Substitutions in a nanobody designed against a PepSY domain

The target was a PepSY domain-containing protein from Gammaproteobacteria, with this sequence: RRLMLSGQIRPLSELILLHPERLNGHLLDVELEEEDGRLVYEIEVLGKDGVVREFYLDASSGAVIKEEIED

The starting nanobody had this sequence: QVKLEESGGGLVQAGGSLRLSCAASGRTSSILQVGWFRQTPGKERELVAAILIDTGRSHYADSVKGRFTISRDNAKSTVYLQMNSLKPEDTAVYYCAAKGWINLNWYWGPGTQVTVSS

Backbone model:
Amino acid sequence: RRLMLSGQIRPLSELILLHPERLNGHLLDVELEEEDGRLVYEIEVLGKDGVVREFYLDASSGAVIKEEIED
Amino acid sequence: QVKLEESGGGLVQAGGSLRLSCAASGRTSSILQVGWFRQTPGKERELVAAILIDTGRSHYADSVKGRFTISRDNAKSTVYLQMNSLKPEDTAVYYCAAKGWINLNWYWGPGTQVTVSS
């Protein structure tokens, strides 16, 4: 079965705390998804520049895995 | 809306201490975290420390670990930055900033000057 997930999930607030100079913008969406056996926060923000960005954060470590511009 | 007022800046000799205060008023219940940033002329603002209002968990820049302590007093809607063992390179304008859950942009205070003389 699955819940072979190894890490505890950090609260989203702590992930935001770890990245004070990123994740800036109006929060549009937050999803928690499993990817290759680990949990990943997907966070979509609308920046002041009008660009929508999506951030992928490892839910246990808080590390930024990827940042994408959405169209 | 939230209003932030910094106080406690000033001139201090190297090795000395200062305590900065950031009083928040207005719609403070929406604040997720408060941070202190600093800026020297010609450079971008850099994070010094941040704290989650709910839990008190905090995060520090490497350059200030062990010397600066961020804390909060939720009853007074105030966040403090205790700065010990100050160095001339700590000289900067220090800004208090707040971030909410939906609006993750920092809302900035007007800033307070800290000058550390040798």

All structures and effects on binding described here came from a structure prediction model, and none was measured in a laboratory.

The first variant carried N105->Q in the nanobody's CDR3 (numbering is sequential along each chain), and predicted affinity fell. N105 had hydrogen-bonded to the backbone of target G25 and rested against G25 and K48. Glutamine kept only the packing on G25, and a backbone hydrogen bond from binder L47 to target E21 also disappeared. The extra methylene probably carried the amide past its partner.

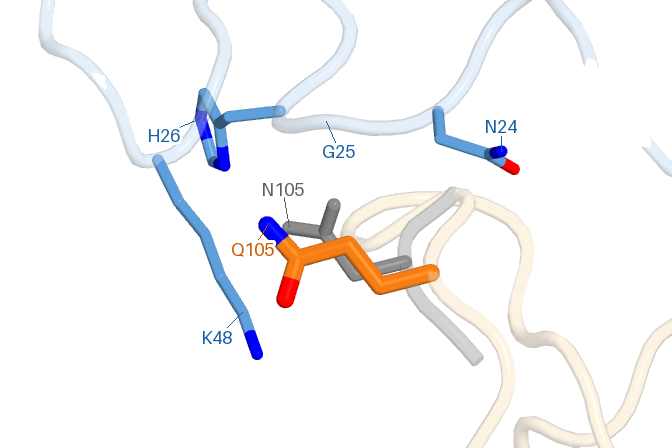
N105->Q beside target G25 and K48, with the old side chain in gray, the new one in orange and target residues in blue. Throughout, dashed lines are the polar contacts of just the one model drawn; the text counts only contacts that most of the models share.

Q33->L, in CDR1, was predicted to be advantageous. Glutamine had lain against target L17, whereas leucine only grazed target I16, so the contacts alone did not explain the gain. A nonpolar side chain may simply have suited this hydrophobic stretch of helix better than an amide. This variant became the parent sequence.

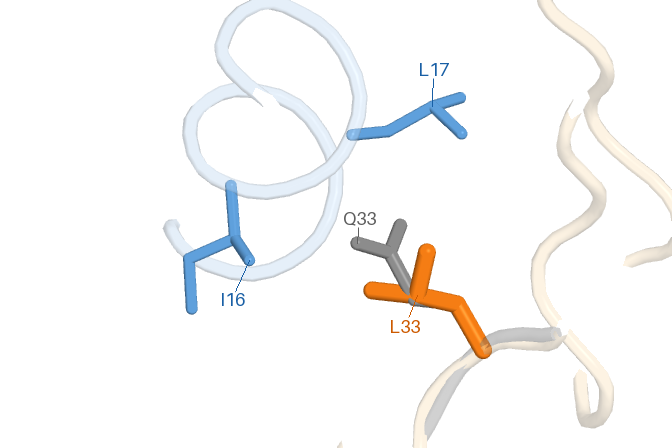
Q33->L with target I16 and L17.

With L104->Q in CDR3, the nanobody was far less likely to bind, by the model. Leucine had packed against target L27 while its backbone hydrogen-bonded to that of target G25. The variant could not be placed reliably on the target, which suggested that the backbone pairing needed a hydrophobic anchor beside it.

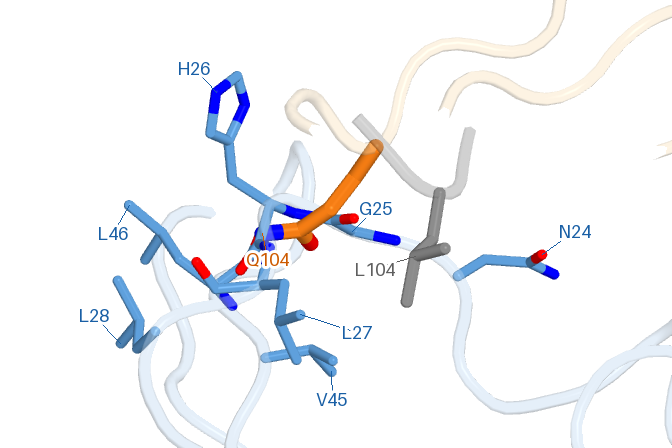
L104->Q laid onto the parent's pose, with target G25, H26 and L27.

S58->T, in CDR2, was predicted to be tolerated, and the parent kept its serine. Both residues made only glancing contact with target L17, so the added methyl group apparently had little to gain or disturb.

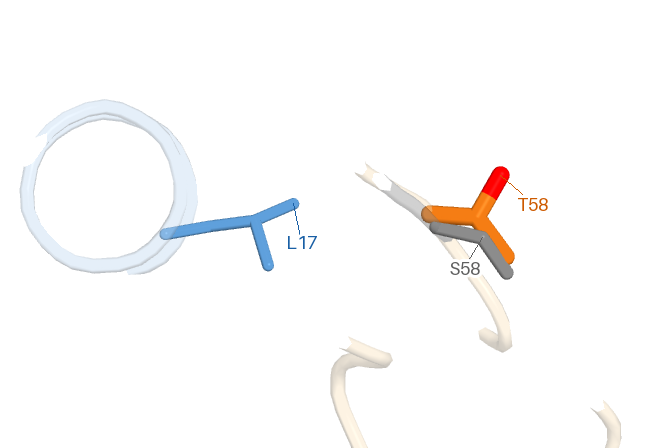
S58->T with target L17.

W101->L, in CDR3, left predicted affinity about the same and was not retained. Tryptophan had leaned on target L12 and S13, while leucine merely brushed target L27. The large ring therefore seemed to contribute less than its contacts implied.

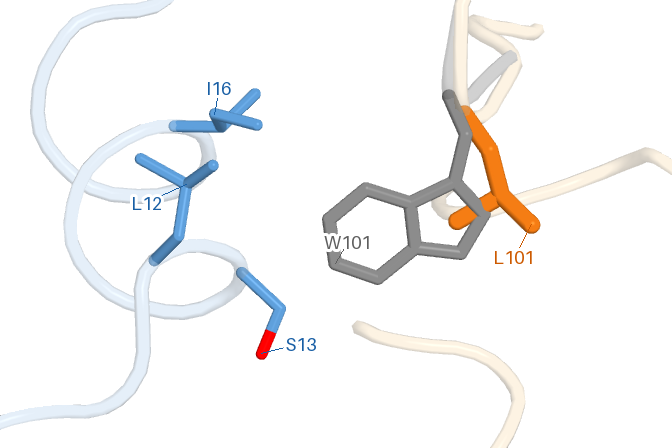
W101->L with target L12, S13 and I16.

The CDR2 variant L52->S was expected to be a weaker binder. Leucine had covered S13, E14 and L17 on the target helix, and serine exchanged that packing for a hydrogen bond to S13. Elsewhere, binder D54 gained a hydrogen bond to target S13, and binder L33 and T55 settled against target I16 and P11, respectively. These additions apparently could not repay the loss of leucine's nonpolar surface.

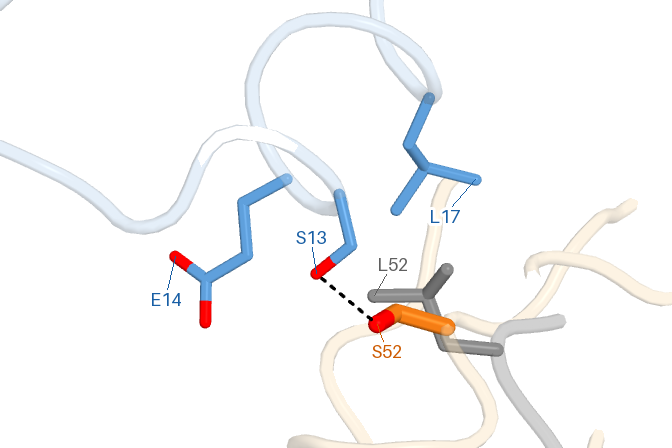
L52->S with target S13, E14 and L17.

I102->D, in CDR3, was predicted to be damaging. The backbone hydrogen bond with target L27 survived, but binder L104 shifted from target L27 to I16 and L23, and binder R57 lost contact with target L17. A carboxylate held so near the paired backbones may have been costly to remove from water, or may have unsettled the loop.

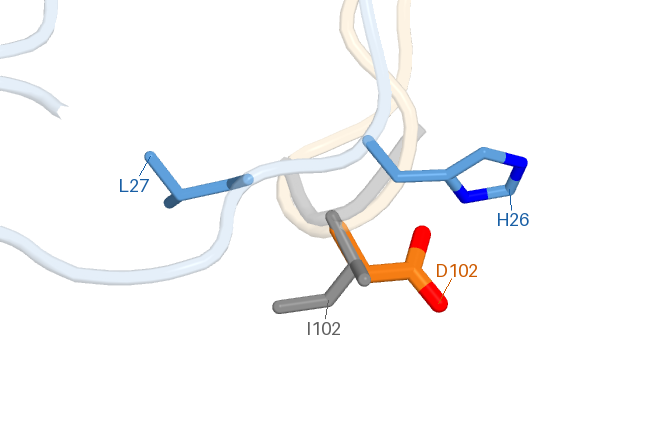
I102->D with target H26 and L27.

With W101->R in CDR3, predicted affinity rose. Arginine gave up tryptophan's contacts with target L12 and S13 and only skimmed target L27, much as leucine had. The gains appeared elsewhere: binder L33 packed against target I16, binder I102 against target L27, and binder K99 hydrogen-bonded to the backbone of target R22. A flexible, water-friendly residue may have let its neighbours settle, and its positive charge may have suited this acidic target. The substitution joined Q33->L in the parent sequence.

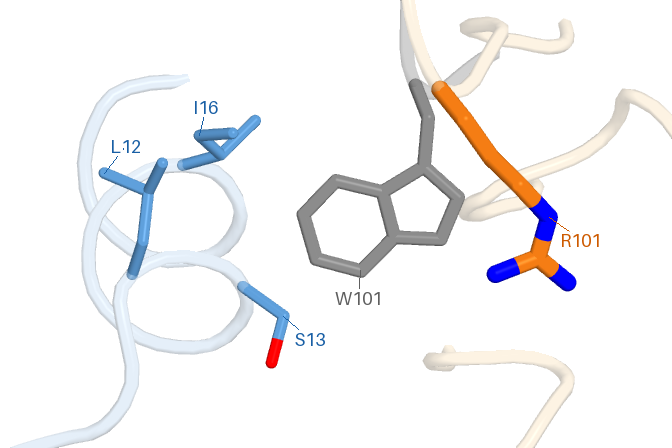
W101->R with target L12, S13 and I16.

L52->V made the nanobody less likely to bind, by the model. Valine still reached target S13 and L17 from CDR2 but lost leucine's contact with E14. Taken with the serine variant, this suggested that the position needed reach as well as hydrophobicity.

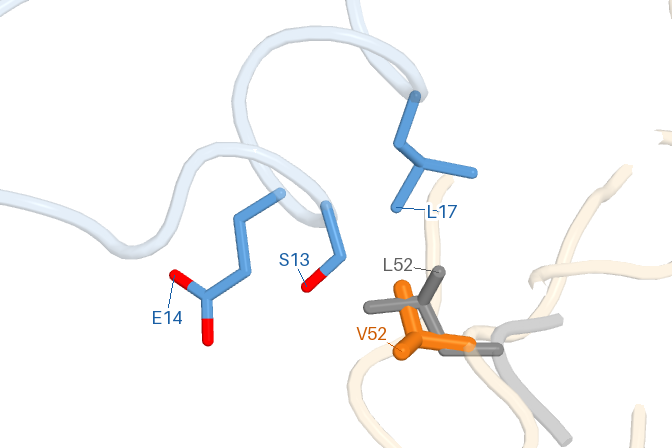
L52->V with target S13, E14 and L17.

After N105->T in CDR3, predicted affinity fell sharply. Threonine stayed against target G25 but lost both the hydrogen bond to its backbone and the contact with target K48. Binder K99 also traded its bonds to target R22 and N24 for one to the L23 backbone, and binder I102 stopped packing against target L27. Since neither a longer amide nor a branched alcohol could replace it, asparagine's exact geometry seemed to matter.

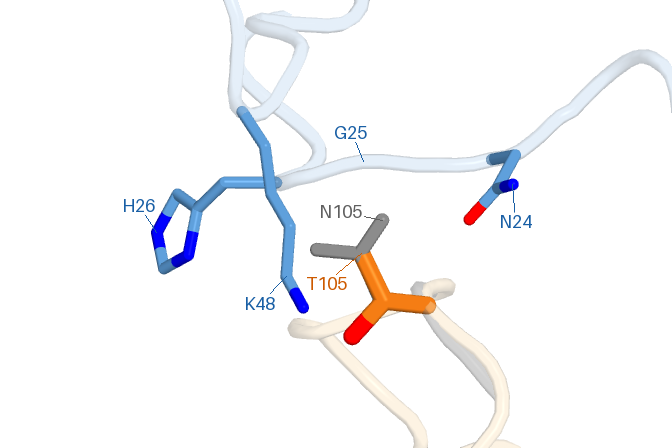
N105->T with target N24, G25 and K48.

The CDR3 variant K99->R was expected to be a stronger binder. Lysine had hydrogen-bonded to target N24 and the backbone of R22. Arginine kept both, added a bond to the backbone of target H19, and lay against target I16. Because the charge was unchanged, the likely advantage was the broad guanidinium group, which can donate hydrogen bonds in several directions within a loop. This substitution was carried into the parent sequence.

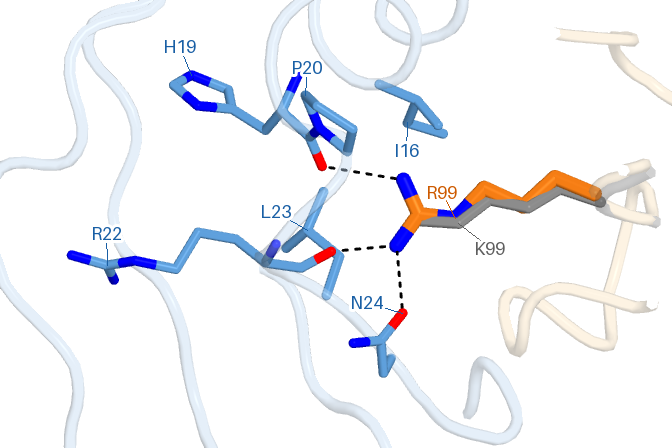
K99->R with target I16, H19, R22 and N24.

L32->F, in CDR1, was predicted to be severely damaging. Leucine had sat against target I16, but phenylalanine met target S13 instead, and the neighbouring binder L33 lost its own hold on I16. The ring was probably too bulky for the space that leucine had filled.

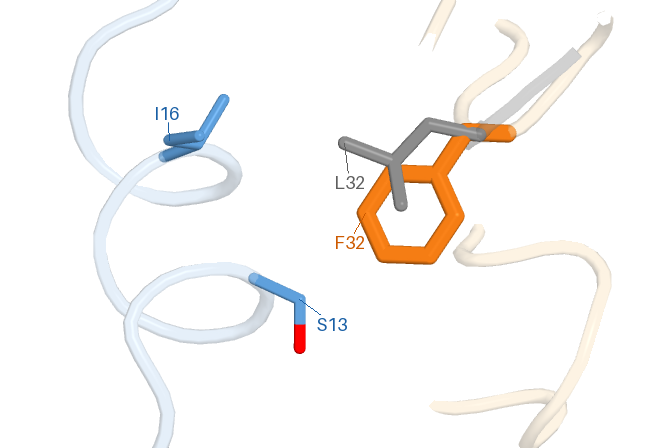
L32->F with target S13 and I16.

L32->I, at the same position, was expected to give a much weaker binder. Isoleucine lost the packing against target I16 and found no stable contact in its place. The two isomers have the same size and similar hydrophobicity, so the likely cause was shape, since isoleucine branches closer to the backbone.

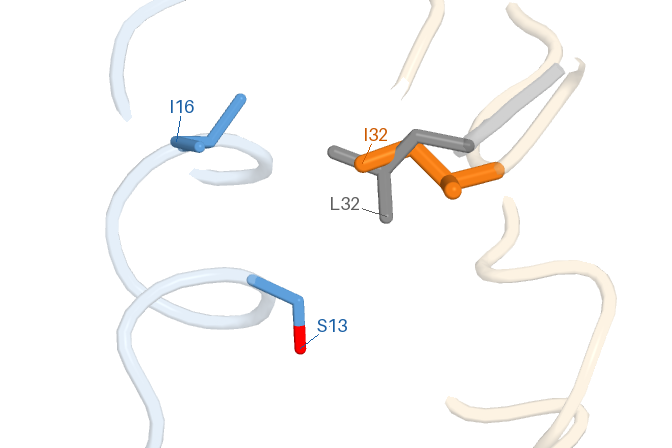
L32->I with target S13 and I16.

I102->E, in CDR3, was predicted to be tolerated, and the parent stayed as it was. Glutamate lost isoleucine's contact with target H26 but preserved the backbone pairing with target L27. Negative charge alone thus seemed not to explain the earlier aspartate result. Glutamate's extra length may have let its carboxylate reach water, although the two were tried in different parents.

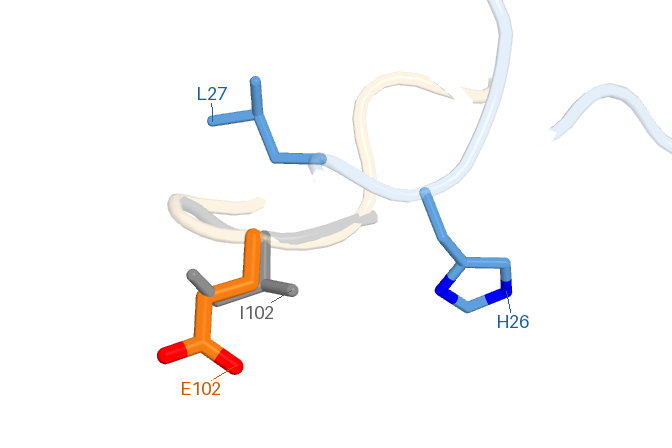
I102->E with target H26 and L27.

With R57->K in CDR2, the nanobody was about as likely to bind as before, by the model, and arginine was kept. Either residue lay along target E14 and formed a salt bridge with it, so a long, positively charged side chain appeared sufficient.

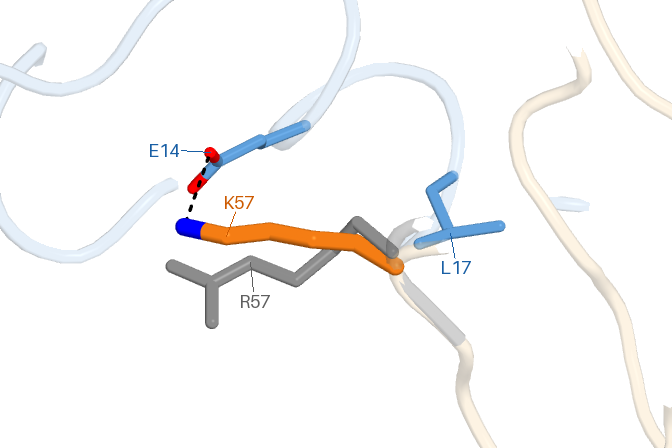
R57->K with target E14 and L17.

I51->T, also in CDR2, made little difference to predicted affinity and was not adopted. Isoleucine and threonine both scarcely reached target L17, consistent with a position at the margin of the interface.

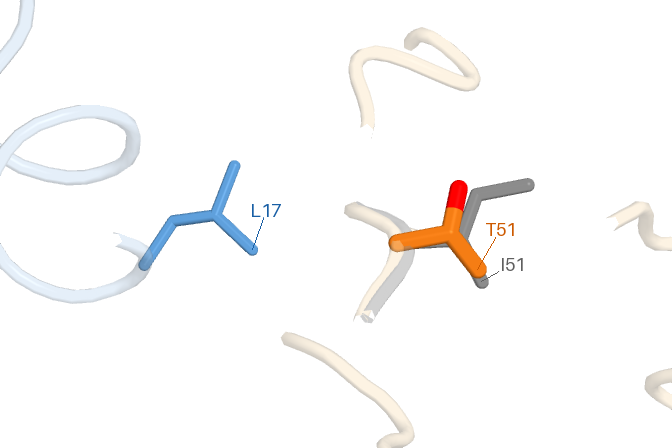
I51->T with target L17.

The best design overall carried Q33->L + K99->R + W101->R. It was expected to be a far stronger binder than the starting nanobody, and its interface was modelled with confidence.

Its sequence was: QVKLEESGGGLVQAGGSLRLSCAASGRTSSILLVGWFRQTPGKERELVAAILIDTGRSHYADSVKGRFTISRDNAKSTVYLQMNSLKPEDTAVYYCAARGRINLNWYWGPGTQVTVSS

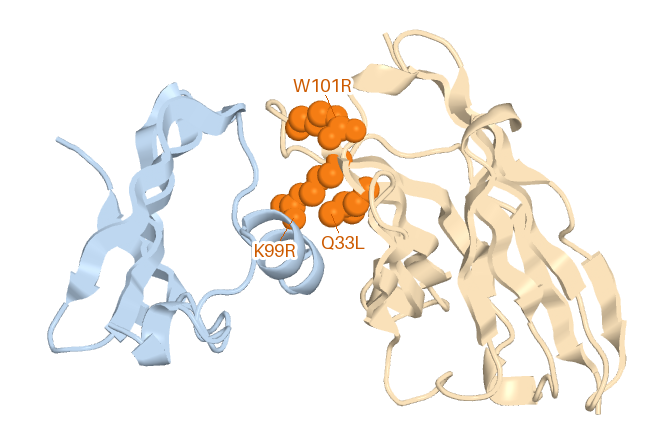
The whole final complex, with the target in pale blue, the binder in pale orange and the side chains from Q33->L + K99->R + W101->R as orange spheres.

Taken together, the predictions favored a binder that covered the target's helix with well-fitted aliphatic side chains. Binder L32, L33 and L104 gathered around target I16, while L33, L52 and H59 covered target L17. At the edge, either arginine or lysine at binder position 57 could pair with target E14.

Along the target's adjoining loop and strand, the predictions favored precise hydrogen bonding, mostly to backbone. Binder R99 engaged target H19, R22 and N24, binder N105 reached target G25, and the backbones of binder I102 and L104 paired with target L27 and G25. Binder W106 bonded to the backbone of target P20 and surrounded that proline together with framework F37 and L47. Arginine was preferred at binder position 101 despite little direct contact, and positions 51 and 58 accepted threonine.

The changes to avoid in the binder, by the model, were a ring or an earlier branch at 32, a shorter side chain at 52, aspartate at 102, a polar residue such as glutamine at 104, and any reshaping of the asparagine at 105 that cost it the hydrogen bond to the target's backbone.